# Nanobody edits against a Symbiobacterium nitrate reductase component

Target, a nitrate reductase component from Symbiobacterium: MVISGLVFQCDPARVEAVAARLAGVPGLSDITPGGRPGYLVGVLESPGTEASVRTLDHLRAIPGVYSVLPAYIQSVEEDRT

Starting nanobody (both chains numbered sequentially): QVQLQESGGGLEQPGGSLRLSCATSGVISSLNLVGWYRQAPGKQRELVATFASTGSTNYADFVEGRFTISRDNAKNTVYLQMNGLRPEDTAVYYCHAFSFNWGTLTLARYWGQGTQVTVSS

Predicted structure:
Amino acid sequence: MVISGLVFQCDPARVEAVAARLAGVPGLSDITPGGRPGYLVGVLESPGTEASVRTLDHLRAIPGVYSVLPAYIQSVEEDRT
Amino acid sequence: QVQLQESGGGLEQPGGSLRLSCATSGVISSLNLVGWYRQAPGKQRELVATFASTGSTNYADFVEGRFTISRDNAKNTVYLQMNGLRPEDTAVYYCHAFSFNWGTLTLARYWGQGTQVTVSS
């Protein structure tokens, strides 16, 4: 399982349509506005690195998405020793 | 760091109602997203409902209009009103929060300890 934090830079006029499209993507969660116009953030969970890369390529092709960039991610209360 | 504390779980009959509460230690309106997940024994944790910082709400399909999420910014609390309870709603319900910090480029996911909801047949 690969867990990636993502920042989506989108056309500000299309960001709501992009968010709706993203809701249908398997493995993608916590999609929400990133606090700046045109930005969304979210979490991608994939079975492995190759699946993660394939999903990222599809996300980058969504109309209105200018870029998909990595972000650091941490989870509180999910740490497993 | 944001701490989340759930309350309001318990035992109910089918068709009954419960209201879950989640108190946050920080300013709830500054979180990008707050919401609820649930986990039944032997199953994966699954999304129930979310409330975005913009005021938008989202529900899983299985909710079928029975649950309502709400946020009280003054009390730093998010609620889940659960109506029409069914035995399959039996699970531990977790409060969840998600934030993004532009200065550190970090996404943080926060989880509460959970509150048990049991719906007996």

All structures and binding effects described here were computed and would need confirmation by experiment.

## Trial 1: F98L

Binder F98, in CDR3, lay against target D30, T32, V41, G42 and V43. Of the starting design and the F98L variant, the better predicted binder was the variant. L98 touched only D30, and binder L107 lost contact with target A71 and I73, so the contacts did not explain the gain. F98L was carried forward.

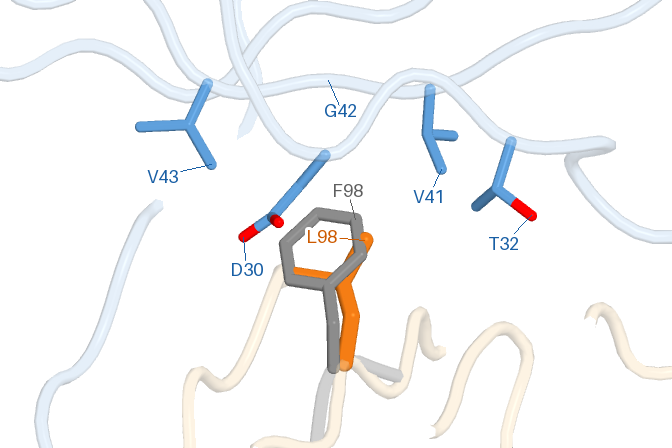
F98L near target D30, T32 and V41 to V43, with the old side chain gray, the new one orange and target residues blue. Each close-up shows one of several predicted models, with close polar atoms joined by dashes; the discussion ignores those that don't recur across predictions.

## Trial 2: L107Y

Binder L107, in CDR3, touched target V41 and paired its backbone with strand residues Y72 and Q74. With L107Y, predicted engagement was severely impaired relative to the best design so far. No reliable complex emerged, perhaps because a ring was too bulky beside the paired backbones. The edit was dropped.

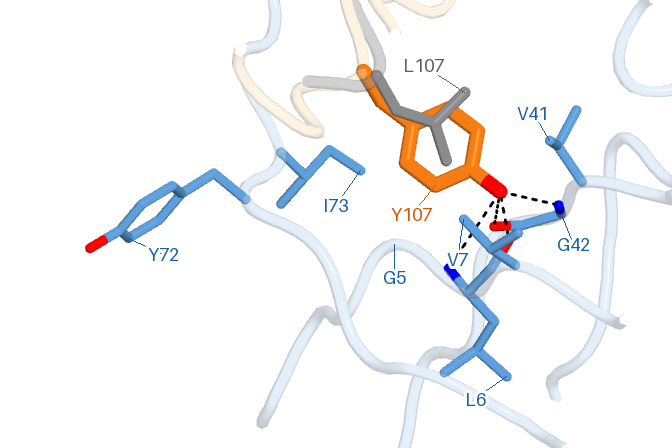
L107Y with target G5 to V7, V41, Y72 and I73.

## Trial 3: L105A + L107W

In the binder's CDR3, L105 formed a backbone hydrogen bond with target Y72, and L107 retained its V41 contact and strand pairing. The double variant showed far poorer predicted binding and could not be placed with confidence. Crowding by tryptophan would fit the tyrosine result, although alanine may have contributed. Neither edit was kept.

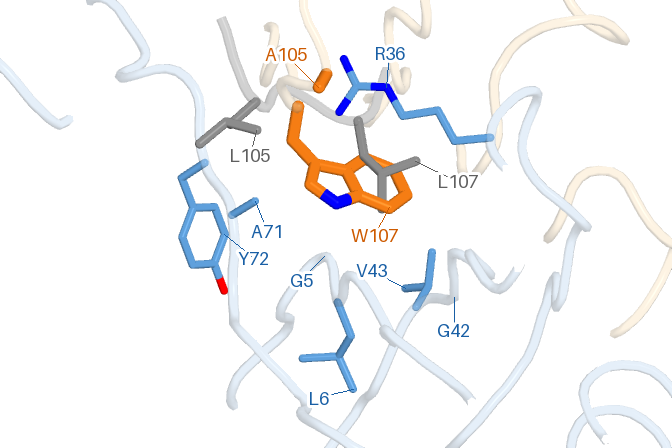
L105A + L107W near target G5, L6, G42, A71 and Y72.

## Trial 4: L107I + A108S

Binder L107 rested on target V41, while neighboring A108 only grazed target Q74. Given L107I + A108S, the nanobody was expected to bind better. I107 kept the backbone pairing and exchanged V41 for G5, A71 and I73, while S108 hydrogen-bonded to Q74. Isoleucine's preference for strands and the added polar contact were both plausible causes. The pair was carried forward.

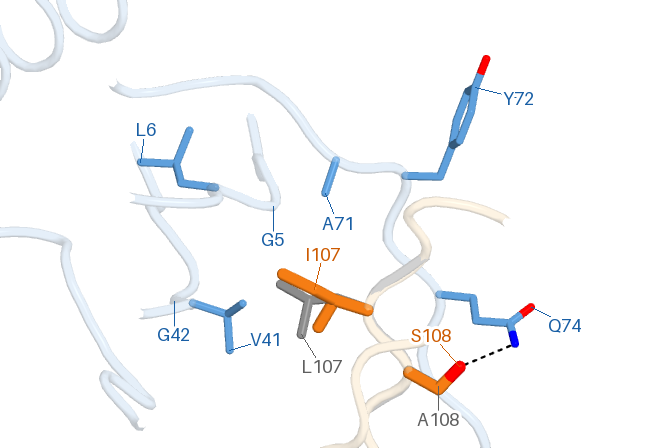
L107I + A108S with target G5, V41, A71, Y72 and Q74.

## Trial 5: T106N

Binder T106, in CDR3, leaned on target Y72. Between the best design so far and the T106N variant, the prediction favored the former. N106 still touched Y72, leaving no evident cause in the contacts. Threonine was retained.

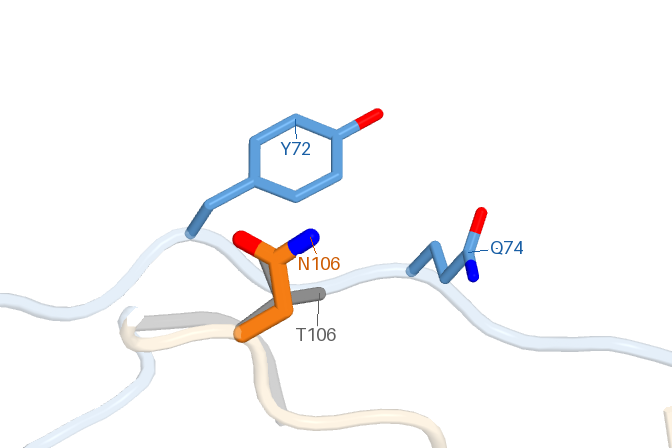
T106N beside target Y72 and Q74.

## Trial 6: I107L + R109Q

Binder I107 sat against target G5, A71 and I73. Further along CDR3, R109 formed a salt bridge with target D30, touched V43 and paired its backbone with Q74 and V76. These edits greatly weakened predicted engagement, and the model found no dependable pose. Because leucine had been tolerated earlier, removal of the positive charge was the likelier cause, though it was not tested alone. Both edits were discarded.

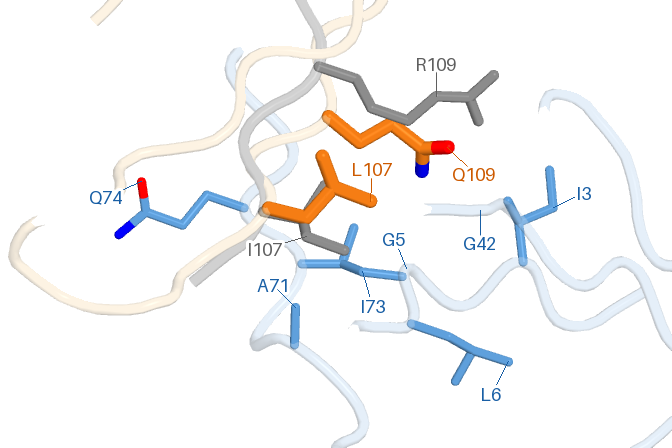
I107L + R109Q near target G5, A71, I73 and Q74.

## Trial 7: N32Y

Binder N32, in CDR1, hydrogen-bonded through its backbone to target T32 and also bonded to the backbone of target P33. The N32Y variant showed much poorer computed binding. Y32 kept the T32 bond, lay against T32 and G34, and bonded to the G34 backbone instead of P33. The added contacts apparently could not replace asparagine's fit to this loop, and N32 stayed.

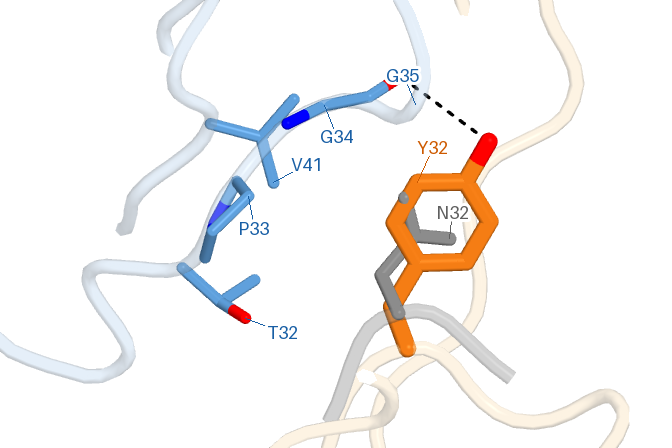
N32Y beside target T32 to G35 and V41.

## Trial 8: L98Y + S108R

Binder L98 touched target D30, and binder S108 hydrogen-bonded to target Q74. With L98Y + S108R, the nanobody was predicted to bind far worse. Y98 hydrogen-bonded to T32 and the backbones of D30 and V41, and R108 still bonded to Q74. However, binder N32 lost both its bonds to the target loop. The tyrosine may have displaced them, but a cost from arginine could not be excluded. Neither edit was kept.

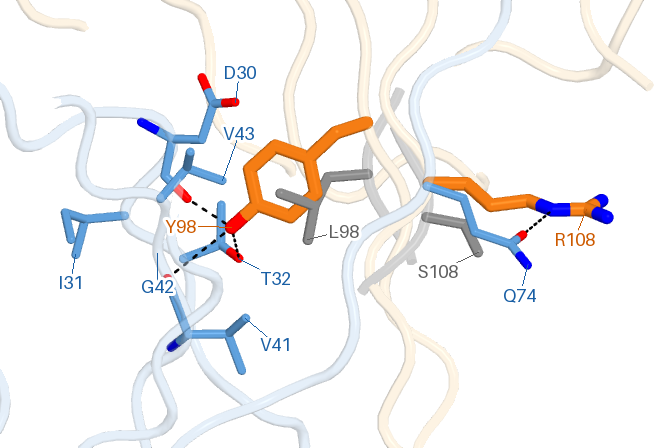
L98Y + S108R with target D30, T32, V41 and Q74.

## Trial 9: I107N

Binder I107 contacted target G5, A71 and I73 from within the paired strand. Of the best design so far and the I107N variant, the former was by far the better predicted binder. The variant had no trustworthy pose. Asparagine resembles isoleucine in size, so its polarity probably clashed with this nonpolar site. Isoleucine was retained.

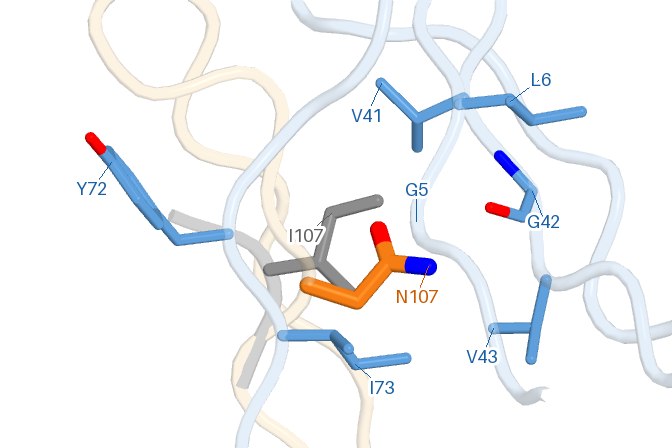
I107N laid onto the earlier design's pose, near target G5, V41, Y72 and I73.

## Trial 10: T54S + L105F

Binder T54, in CDR2, touched target P33, while binder L105 offered only its backbone bond with target Y72. Together, the edits enhanced predicted engagement. S54 kept the P33 contact, and F105 kept the Y72 bond while reaching V7, L69, P70 and A71. Covering this hydrophobic patch was the likely benefit, although the edits were not separated. Both were carried forward.

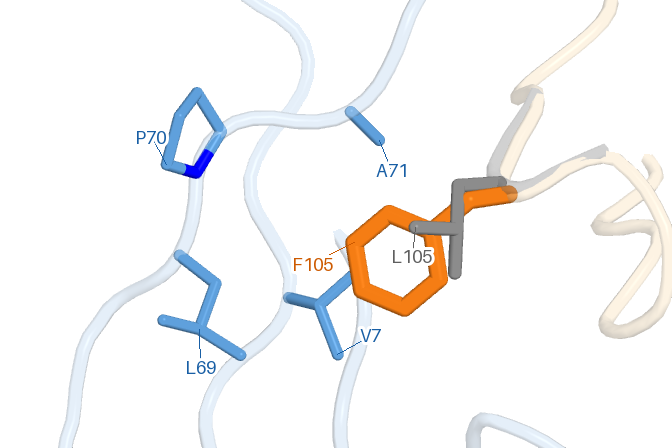
L105F with target V7, L69, P70 and A71.

## Trial 11: S54K + F105W

Binder S54 lay against target P33, and binder F105 covered target V7 and L69 to A71. The S54K + F105W variant showed far poorer predicted binding, with no credible placement on the target. Either the long, charged lysine or the larger ring might have fitted badly. Both edits were dropped.

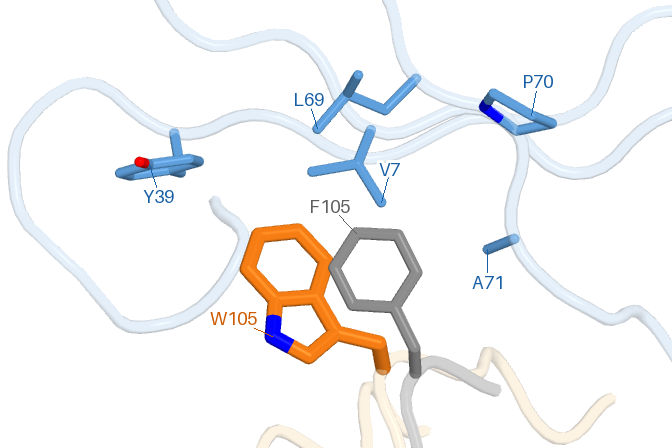
F105W laid onto the earlier design's pose, near target V7, Y39 and L69 to A71.

## Trial 12: L98R + R109G

Binder L98 touched target D30. Binder R109 by now formed salt bridges with both D30 and E45, contacted V43 and I73, and remained paired with Q74 and V76. Given these edits, the nanobody was expected to bind much worse, and no complex was modelled reliably. Glycine removed the bridging side chain and may have loosened the strand, while R98 could have added its own penalty. Neither was retained.

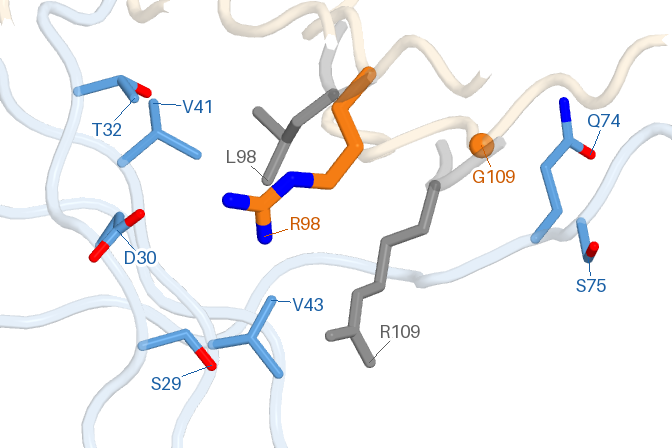
L98R + R109G with target D30, T32, V43, Q74 and S75.

## Trial 13: F100Q + R109K

Binder F100, in CDR3, rested on target V7 and V41, while binder R109 bridged target D30 and E45. The prediction strongly favored the best design so far over this variant, whose pose was uncertain. Glutamine may have suited the two valines poorly, or lysine, despite its charge, may not have spanned both acids. The pair was discarded.

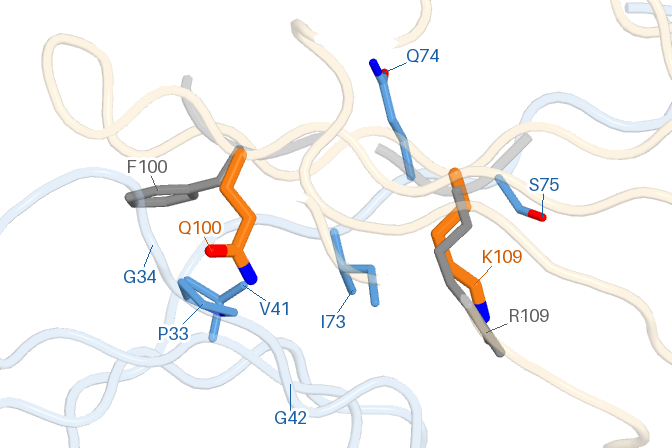
F100Q + R109K laid onto the earlier design's pose, near target V41, G42 and I73 to S75.

## Trial 14: N32S

Binder N32 held the target loop through hydrogen bonds to T32 and P33. N32S impaired predicted engagement. S32 kept only the backbone bond to T32, presumably being too short to reach P33. Tyrosine had also lost that bond, which suggested that it mattered. Asparagine was retained.

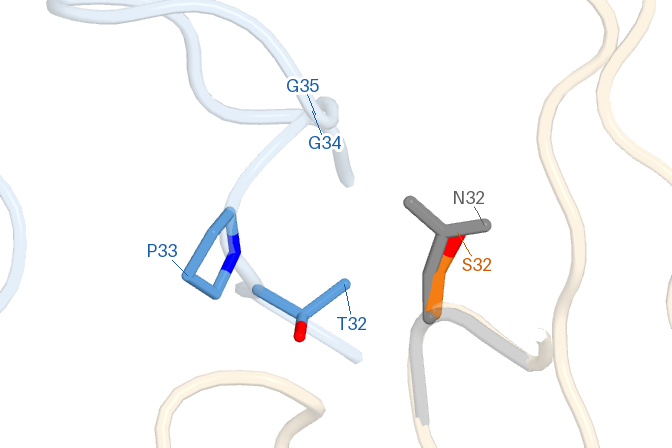
N32S beside target T32 to G35.

## Trial 15: T106I

Binder T106 now touched both Y72 and Q74 of the target. The T106I variant showed essentially unchanged predicted binding. I106 kept both contacts, suggesting that threonine's hydroxyl was dispensable. Elsewhere, binder L4 and W111 gained backbone bonds to target E78, and binder F105 left target P70. The edit was not adopted.

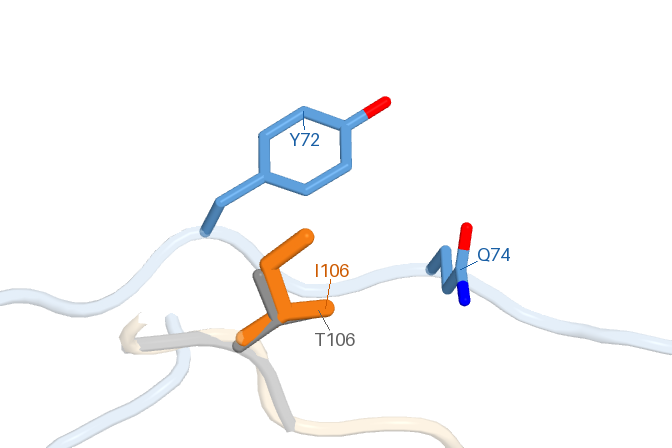
T106I beside target Y72 and Q74.

## Trial 16: F100L + F105Y

Binder F100 lay on target V7 and V41, and binder F105 on V7, L69, P70 and A71. With F100L + F105Y, the nanobody was predicted to bind about as well as before. L100 kept both valines, whereas Y105 lost L69 and P70. Binder Q3, L4 and W111 gained contacts with target E78. Both substitutions seemed conservative enough to be tolerated, though opposing effects could have cancelled. The phenylalanines stayed.

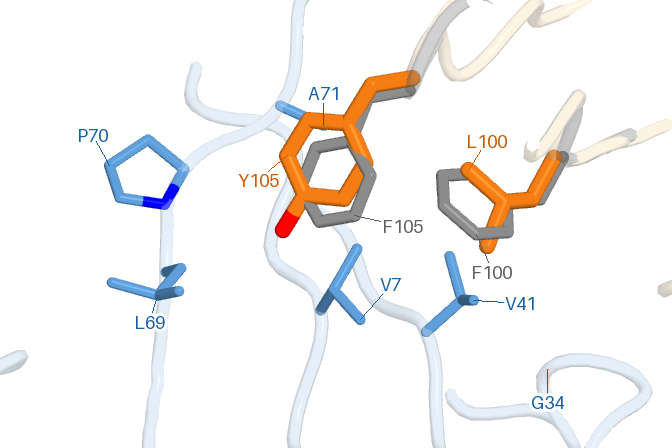
F100L + F105Y with target V7, V41 and L69 to A71.

## Trial 17: T106H

Binder T106 contacted target Y72 and Q74. Neither the best design so far nor the T106H variant was clearly the better predicted binder. H106 touched only Y72. Binder F105 lost its P70 contact and Y72 backbone bond, while binder W111 gained a backbone bond with target E78. Since polar histidine was tolerated, polarity alone could not account for asparagine's earlier cost. Threonine was kept.

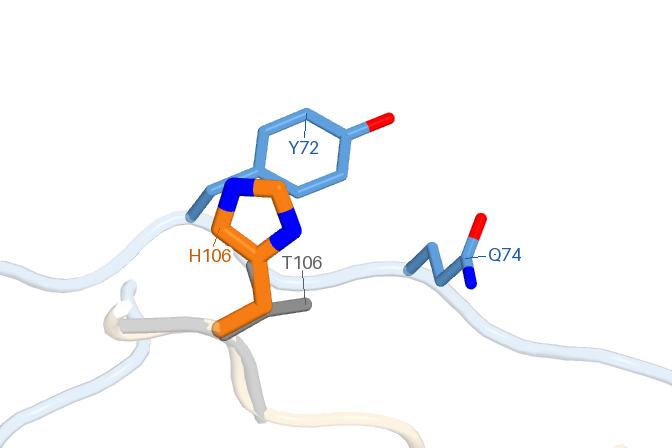
T106H beside target Y72 and Q74.

## The final design and the target's preferences

The best design overall came from trial 10 and carried T54S + F98L + L105F + L107I + A108S. It had a confidently modelled interface and was predicted to bind far better than the starting nanobody.

Final sequence: QVQLQESGGGLEQPGGSLRLSCATSGVISSLNLVGWYRQAPGKQRELVATFASSGSTNYADFVEGRFTISRDNAKNTVYLQMNGLRPEDTAVYYCHALSFNWGTFTISRYWGQGTQVTVSS

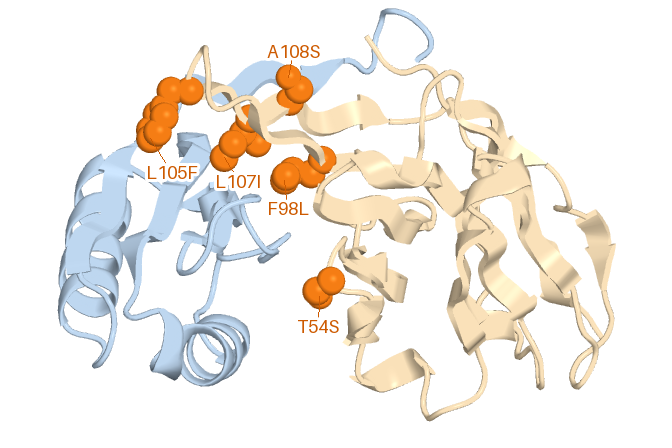
The whole final complex, with the target pale blue, the binder pale orange and side chains differing from the start as orange spheres.

The predictions favored a CDR3 whose backbone paired with target Y72, Q74 and V76. Along it, they favored a medium aliphatic side chain at binder position 107, with isoleucine in the best design, and disfavored rings or asparagine there. They also favored arginine at 109, facing target D30 and E45, although every replacement of it came with a second edit.

Beside this strand, the best design placed phenylalanine at 105 over target V7 and L69 to A71, a hydrophobic residue at 100 over V7 and V41, and serine at 108 against Q74. Leucine was preferred to phenylalanine at 98. Position 106 accepted threonine, isoleucine or histidine, but did worse with asparagine. In CDR1, the predictions favored asparagine at 32, bonded to the target's P33 backbone, over serine or tyrosine. Extra contacts did not by themselves improve predicted binding, and variants that gave up this bond fared worse.